User: How does this nanobody sit on its target, a DUF6894 family protein from Qipengyuania?

Target: MDTSMPRYFFDLHDNFTETDDLGTELLDDPAARIAAVQFAGEVLKNEPEILEVGTLQIDARDTEGNILFTVDIRLKDRR

Starting design: DVQLQASGGGSVQAGGSLRLSCVASQNDFRIILRGWYRQVPGSQRERVALISGDRTEYAGSVEGRFTISRDNAKNSIYLQMNNLKPEDSAVYYCRARNIGLYWGQGTQVTVSS

The predicted pose of the binder on its target:
Amino acid sequence: MDTSMPRYFFDLHDNFTETDDLGTELLDDPAARIAAVQFAGEVLKNEPEILEVGTLQIDARDTEGNILFTVDIRLKDRR
Amino acid sequence: DVQLQASGGGSVQAGGSLRLSCVASQNDFRIILRGWYRQVPGSQRERVALISGDRTEYAGSVEGRFTISRDNAKNSIYLQMNNLKPEDSAVYYCRARNIGLYWGQGTQVTVSS
Repeated sequence: MDTSMPRYFFDLHDNFTETDDLGTELLDDPAARIAAVQFAGEVLKNEPEILEVGTLQIDARDTEGNILFTVDIRLKDRR
Repeated sequence: DVQLQASGGGSVQAGGSLRLSCVASQNDFRIILRGWYRQVPGSQRERVALISGDRTEYAGSVEGRFTISRDNAKNSIYLQMNNLKPEDSAVYYCRARNIGLYWGQGTQVTVSS
């Protein structure tokens, strides 16, 4: 029985890259996707003006450094 | 359970200096200190300085005057604030993250002309 949980790293990109050096053990990839979306929501709640001049992007990485998925949020001015 | 305390604030005359400190709880190995923000009453909290690895970023209004630094052994970040101006008066907050965002209690900085 394998009891170790995968560790995921969530890099935050706006005008600045905050690299996740610690990581978080989560049950599986579906759990990691939910966590990334919730984190993006928290960032936007605290700094909604991020999207006025750019996008918010979160890259989820594995222990090998591979990007597993990306949450990309933008505000488009369509007049 | 996350305990972040910013300290080192106070009152100074314009042109003066202050050094802020932020220490994370020794019992919380799951957070990483990332930066300093400030807020005046009635305004949104604004980003002052961020640090991640070797990279730093500063708000344009403080560039060249403020310096963020990290001491990993003490689990601390600092903000050296030089050539202070009245418009720098605010409550200063440190911020950490793991998968969530963590904020300290603020420390007041007041700069008089």

Advisor: It lies along an acidic target loop. Binder R34, R47, R95 and R97 form salt bridges there, while CDR2 gathers around target F16. In CDR3, I99 rests against target F10 and A35, and L101 against the helix bearing F39. All structures and outcomes here are computed predictions, not laboratory measurements.

User: What happens with the mutation I99V?

Advisor: Binder I99 makes hydrophobic contact with target F10 and A35. The candidate ranks lower than the start, which remains the running best. No reliable pose emerges, but valine may be too short to fill this spot.

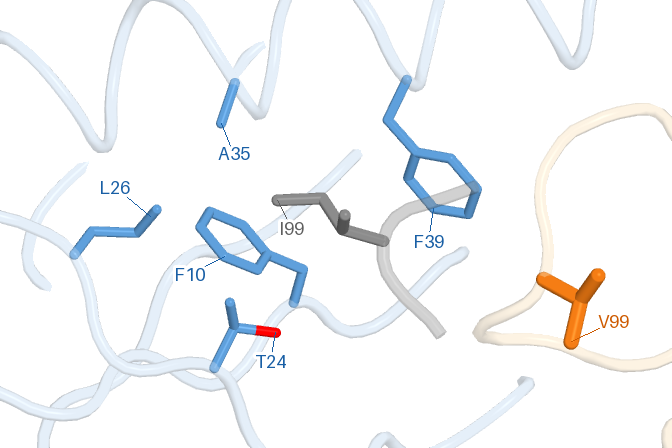
I99V overlaid on the earlier pose near target F10 and A35, with the old side chain gray, the new one orange and target residues blue. These views use one predicted model apiece and draw its polar contacts as dashes; the description keeps to bonds found in a majority of the models.

User: And R30E?

Advisor: Binder R30, in CDR1, touches target L22 and lies near the positive R7. The mutation is predicted to be advantageous and joins the running best. Glutamate keeps the L22 contact and probably helps by removing charge repulsion, although binder Y37 loses its hydrogen bond to target E47.

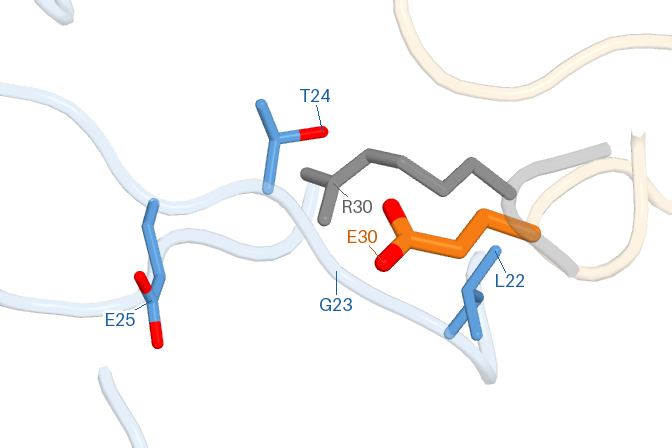
R30E beside target L22, G23, T24 and E25.

User: What about I51F?

Advisor: Binder I51, in CDR2, only grazes target F16. This candidate is expected to be a weaker binder. Phenylalanine finds no lasting contact, and binder S52, I99 and W103 lose packing against target F16, F39 and N46, respectively. The ring may disturb the nanobody's own structure.

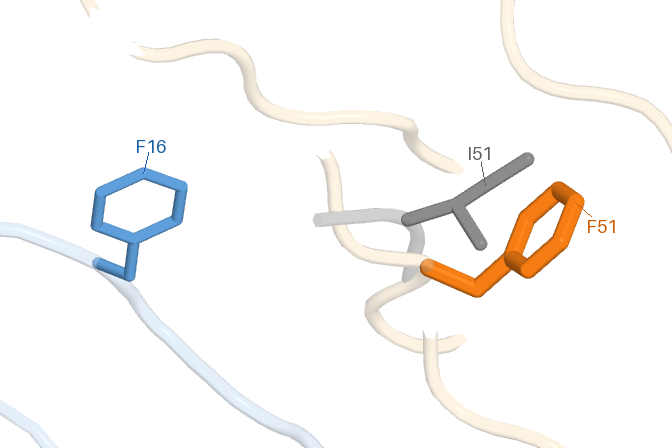
I51F near target F16.

User: How does I31V fare?

Advisor: Binder I31, in CDR1, makes marginal contact with target L22. The candidate ranks higher and becomes the running best. Valine is just as peripheral, but binder Y37 regains its hydrogen bond to target E47, W103 gains one to N46, and R97 packs against D20 while losing its bond to the E18 backbone. Perhaps the smaller residue lets the interface settle differently.

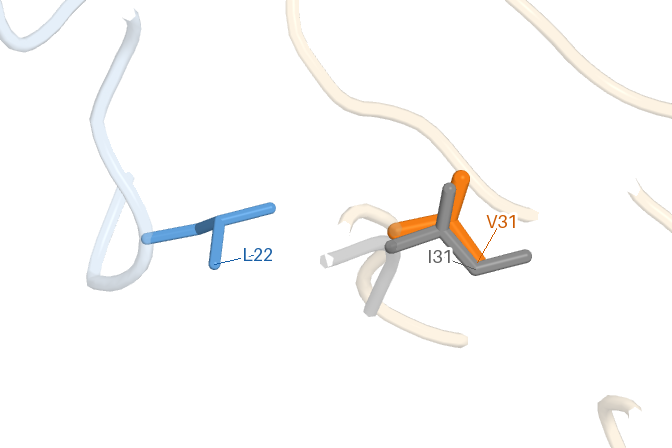
I31V near target L22.

User: What does L101G do?

Advisor: Binder L101 lies against target F39, E42, V43 and N46, and its backbone hydrogen-bonds to E42. The mutation is predicted to be severely damaging, and the complex cannot be placed with confidence. Glycine presumably removes the packing and loosens CDR3.

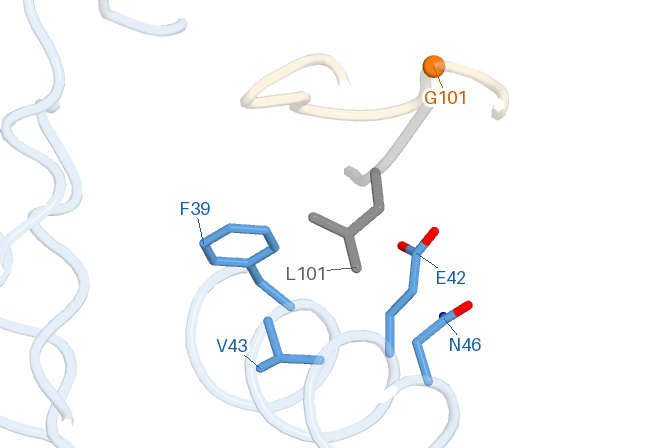
L101G overlaid on the earlier pose beside target F39, E42, V43 and N46.

User: And I32Q?

Advisor: Binder I32, in CDR1, rests on target D21 and L22. This candidate ranks far higher and is the new running best. Glutamine keeps those contacts, adds packing against D20, and hydrogen-bonds to D20 and the D21 backbone. Binder S52 gains a hydrogen bond to target T19, though the salt bridges from binder R34 to E18 and R97 to D20 go. An amide likely suits this polar loop better than a hydrocarbon.

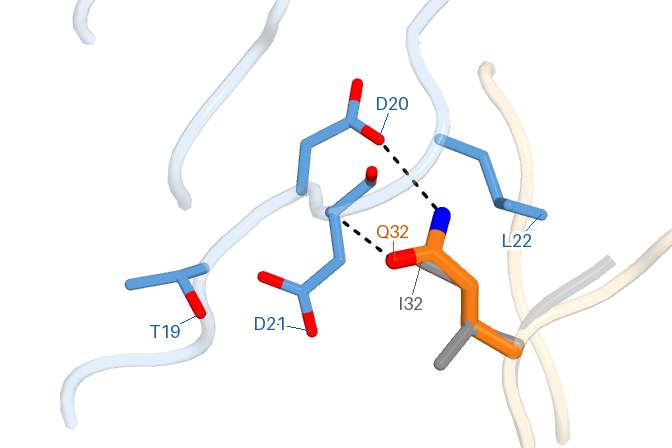
I32Q beside target D20, D21 and L22.

User: What about R97Y?

Advisor: Binder R97, in CDR3, now forms a salt bridge with target E18, hydrogen-bonds to the F10 backbone and touches D20 and F39. A much weaker binder is expected. Tyrosine preserves these contacts except the salt bridge, suggesting that the charge matters. Binder S52 also loses its new bond to target T19.

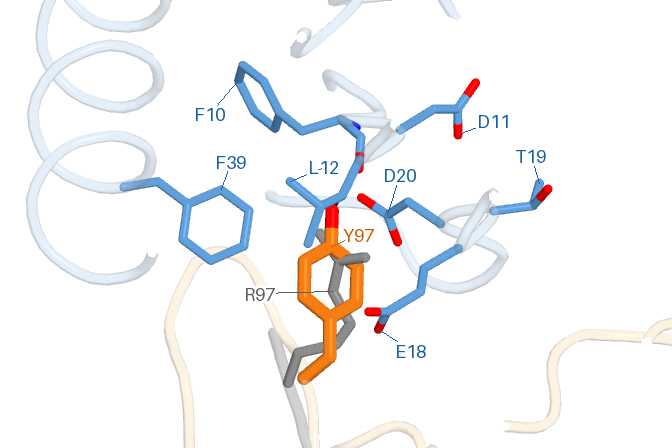
R97Y among target F10, E18, D20 and F39.

User: And R95Y?

Advisor: Binder R95, in CDR3, also pairs with target E18. The candidate ranks far lower. Tyrosine hydrogen-bonds to E18, and binder R34 regains its bridge there, but Q32 loses its hydrogen bonds to target D20 and D21. A neutral donor seems a poor substitute for this charge.

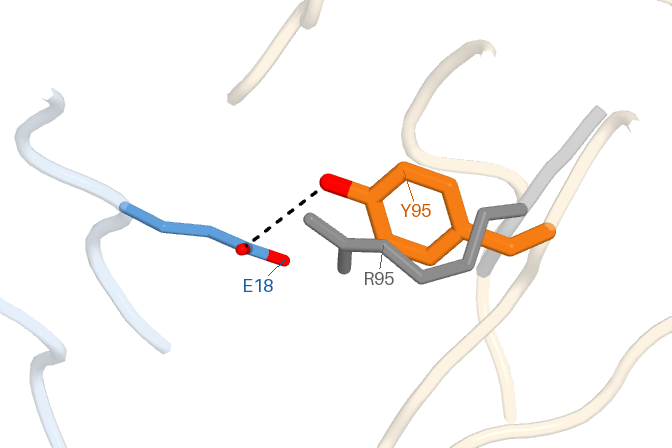
R95Y beside target E18.

User: How does R97F compare?

Advisor: Binder R97 spans target F10, E18, D20 and F39. Against the running best, phenylalanine is predicted to be damaging. It still touches D20 and F39 but makes neither the salt bridge nor the backbone hydrogen bond. Lost charge is the likely problem for both aromatic residues; the contacts do not explain why tyrosine suffers more.

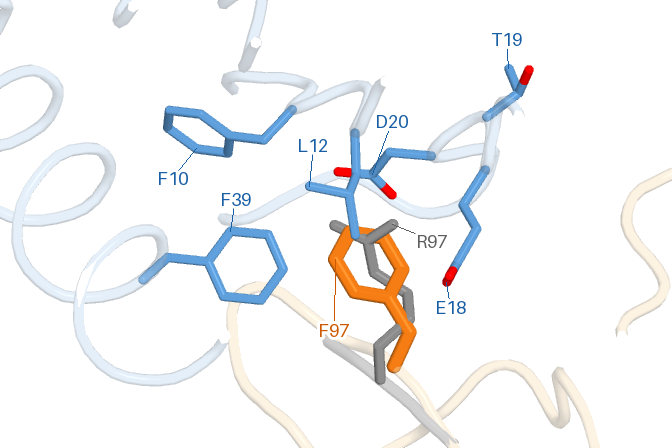
R97F among target F10, E18, D20 and F39.

User: What happens with L50M?

Advisor: Binder L50, in CDR2, leans on target F16. The mutation is predicted to be tolerated, ranking about the same, and the running best keeps leucine. Methionine touches the same ring, so either hydrophobic side chain appears adequate.

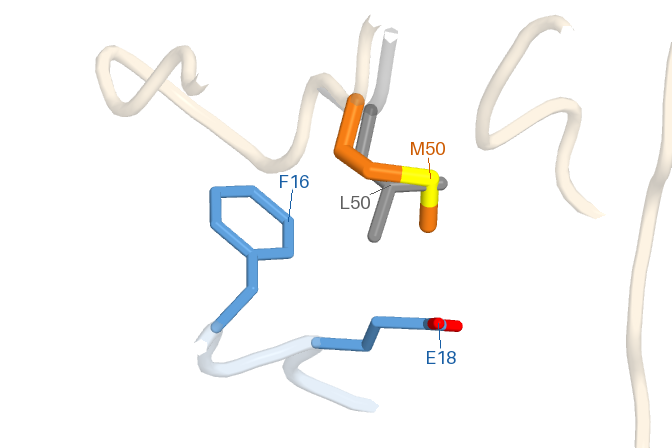
L50M near target F16 and E18.

User: And R34A?

Advisor: Binder R34, in CDR1, touches target E18, hydrogen-bonds to the T19 backbone and forms a salt bridge with D21. The candidate is expected to be a far weaker binder. Alanine has no stable contact, the pose shifts, and binder Q32 loses its hydrogen bonds to the loop. Arginine probably holds CDR1 in register with the target.

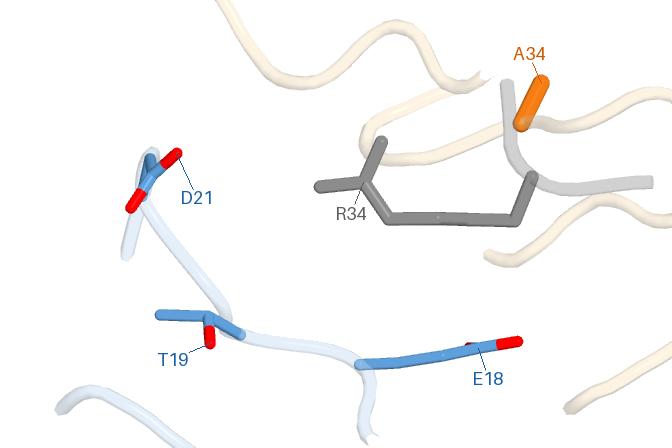
R34A beside target E18, T19 and D21.

User: What does R95M do?

Advisor: It replaces the binder's R95, a salt-bridge partner of target E18. This candidate ranks lower. Methionine makes no persistent contact, binder R34 switches from target D21 to E18, and binder Q32 and S52 lose hydrogen bonds. As with tyrosine, removing the charge seems to unsettle the surrounding network.

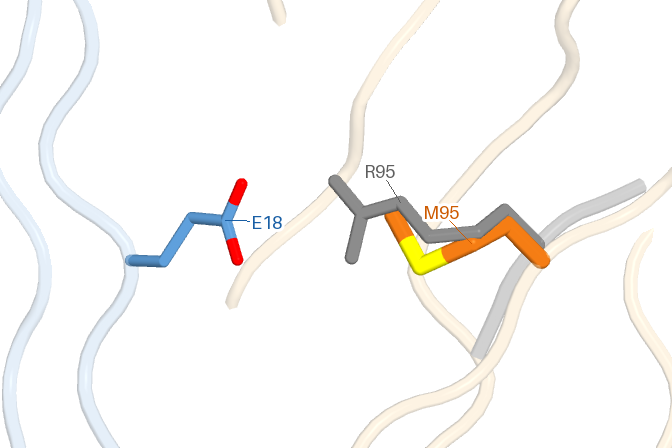
R95M beside target E18.

User: How about R55M?

Advisor: Binder R55, in CDR2, lies against target F16 and T17 and hydrogen-bonds to the T17 backbone. The mutation is predicted to be damaging. Methionine retains only F16, and binder S52 loses a hydrogen bond to target T19. Arginine's polar tip likely helps secure this part of the loop.

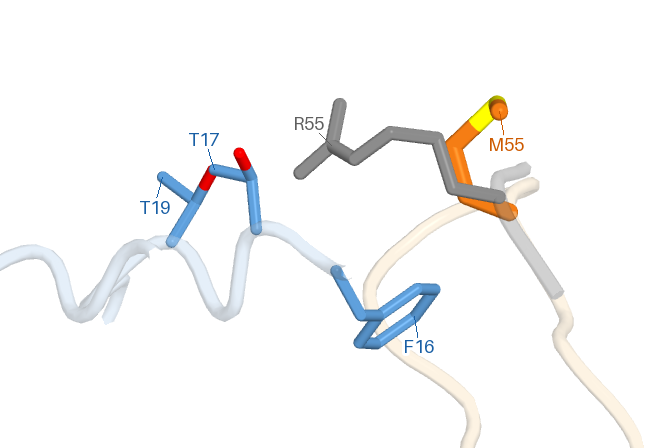
R55M near target F16, T17 and T19.

User: And L101I?

Advisor: Binder L101 covers target F39, E42, V43 and N46. Its isomer ranks far lower. Isoleucine loses F39 and the backbone hydrogen bond to E42, while binder R95 trades target E18 for E47. Branching next to the backbone may fit poorly against this helix.

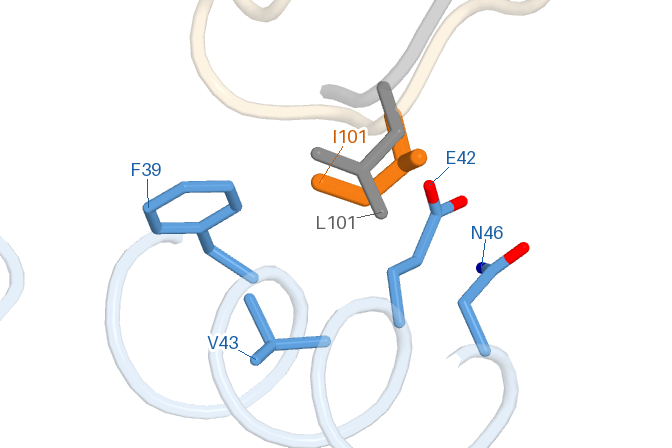
L101I beside target F39, E42, V43 and N46.

User: What about I51Y?

Advisor: Binder I51 scarcely reaches target F16. Tyrosine is predicted to be severely damaging. There is no dependable pose to inspect, but together with phenylalanine it suggests that an aromatic ring is too bulky here.

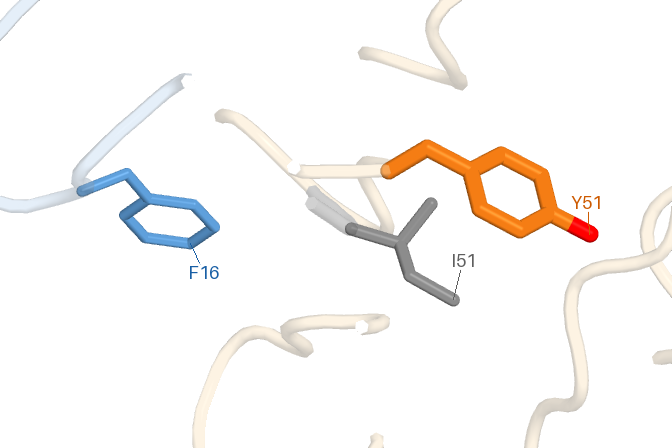
I51Y overlaid on the earlier pose near target F16.

User: How does S52L fare?

Advisor: Binder S52, in CDR2, touches target F16 and hydrogen-bonds to both the backbone and side chain of T19. The candidate is expected to be a much weaker binder, and its placement is uncertain. Leucine lacks serine's hydroxyl and may also crowd the loop.

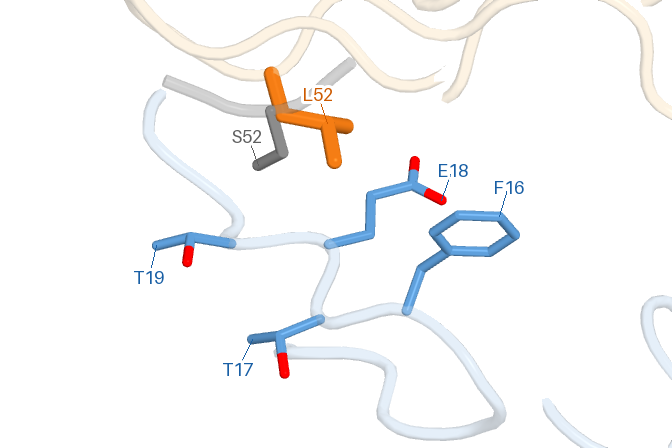
S52L overlaid on the earlier pose near target F16 and T19.

User: And L101W?

Advisor: Binder L101 sits on the target helix at F39, E42, V43 and N46. This candidate ranks lower. Tryptophan keeps F39, V43, N46 and the backbone hydrogen bond, and reaches L12, but loses packing against E42. Binder S52 also drops a bond to target T19. Keeping F39 and the backbone bond may explain why the large ring costs less than isoleucine or glycine.

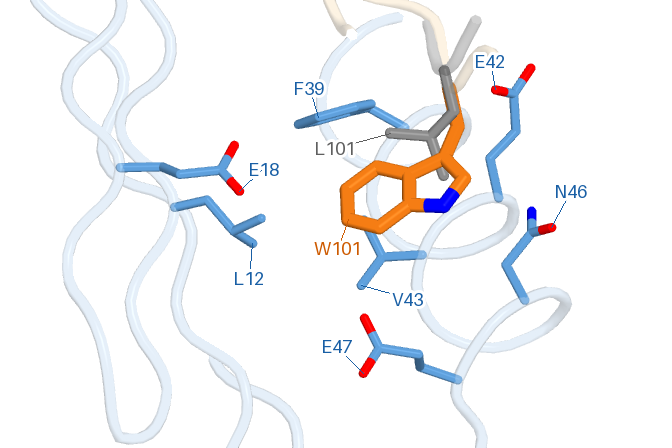
L101W among target L12, F39, E42, V43 and N46.

User: Which design is best overall?

Advisor: The one carrying R30E, I31V and I32Q, which ranks far higher than the start and has a confidently predicted interface.

Final design: DVQLQASGGGSVQAGGSLRLSCVASQNDFEVQLRGWYRQVPGSQRERVALISGDRTEYAGSVEGRFTISRDNAKNSIYLQMNNLKPEDSAVYYCRARNIGLYWGQGTQVTVSS

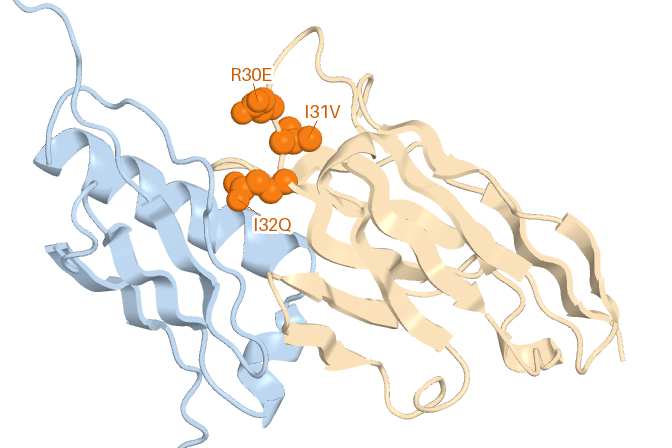
The whole final complex, with the target pale blue, the binder pale orange and the side chains that differ from the start as orange spheres.

User: What does this target want from a binder?

Advisor: The predictions favor positive charges and hydrogen bonds along its acidic loop: arginine at binder positions 34, 95 and 97 around target E18 to D21, and glutamine at 32 for D20 and D21. That charge preference is local, since glutamate is favored over arginine at binder position 30, near target R7. Next door, valine is preferred to isoleucine at 31.

Around target F16 to T19, they favor small, polar serine at binder position 52, arginine at 55, and leucine or methionine at 50. For the hydrophobic surface around target F10, A35, F39 and V43, they favor isoleucine at binder position 99 and leucine at 101, where shape appears to matter as well as hydrophobicity.

They argue against neutral replacements for the loop-facing arginines, aromatic rings at binder position 51, hydrophobic bulk at 52, a shorter side chain at 99, and removing, rebranching or enlarging the side chain at 101.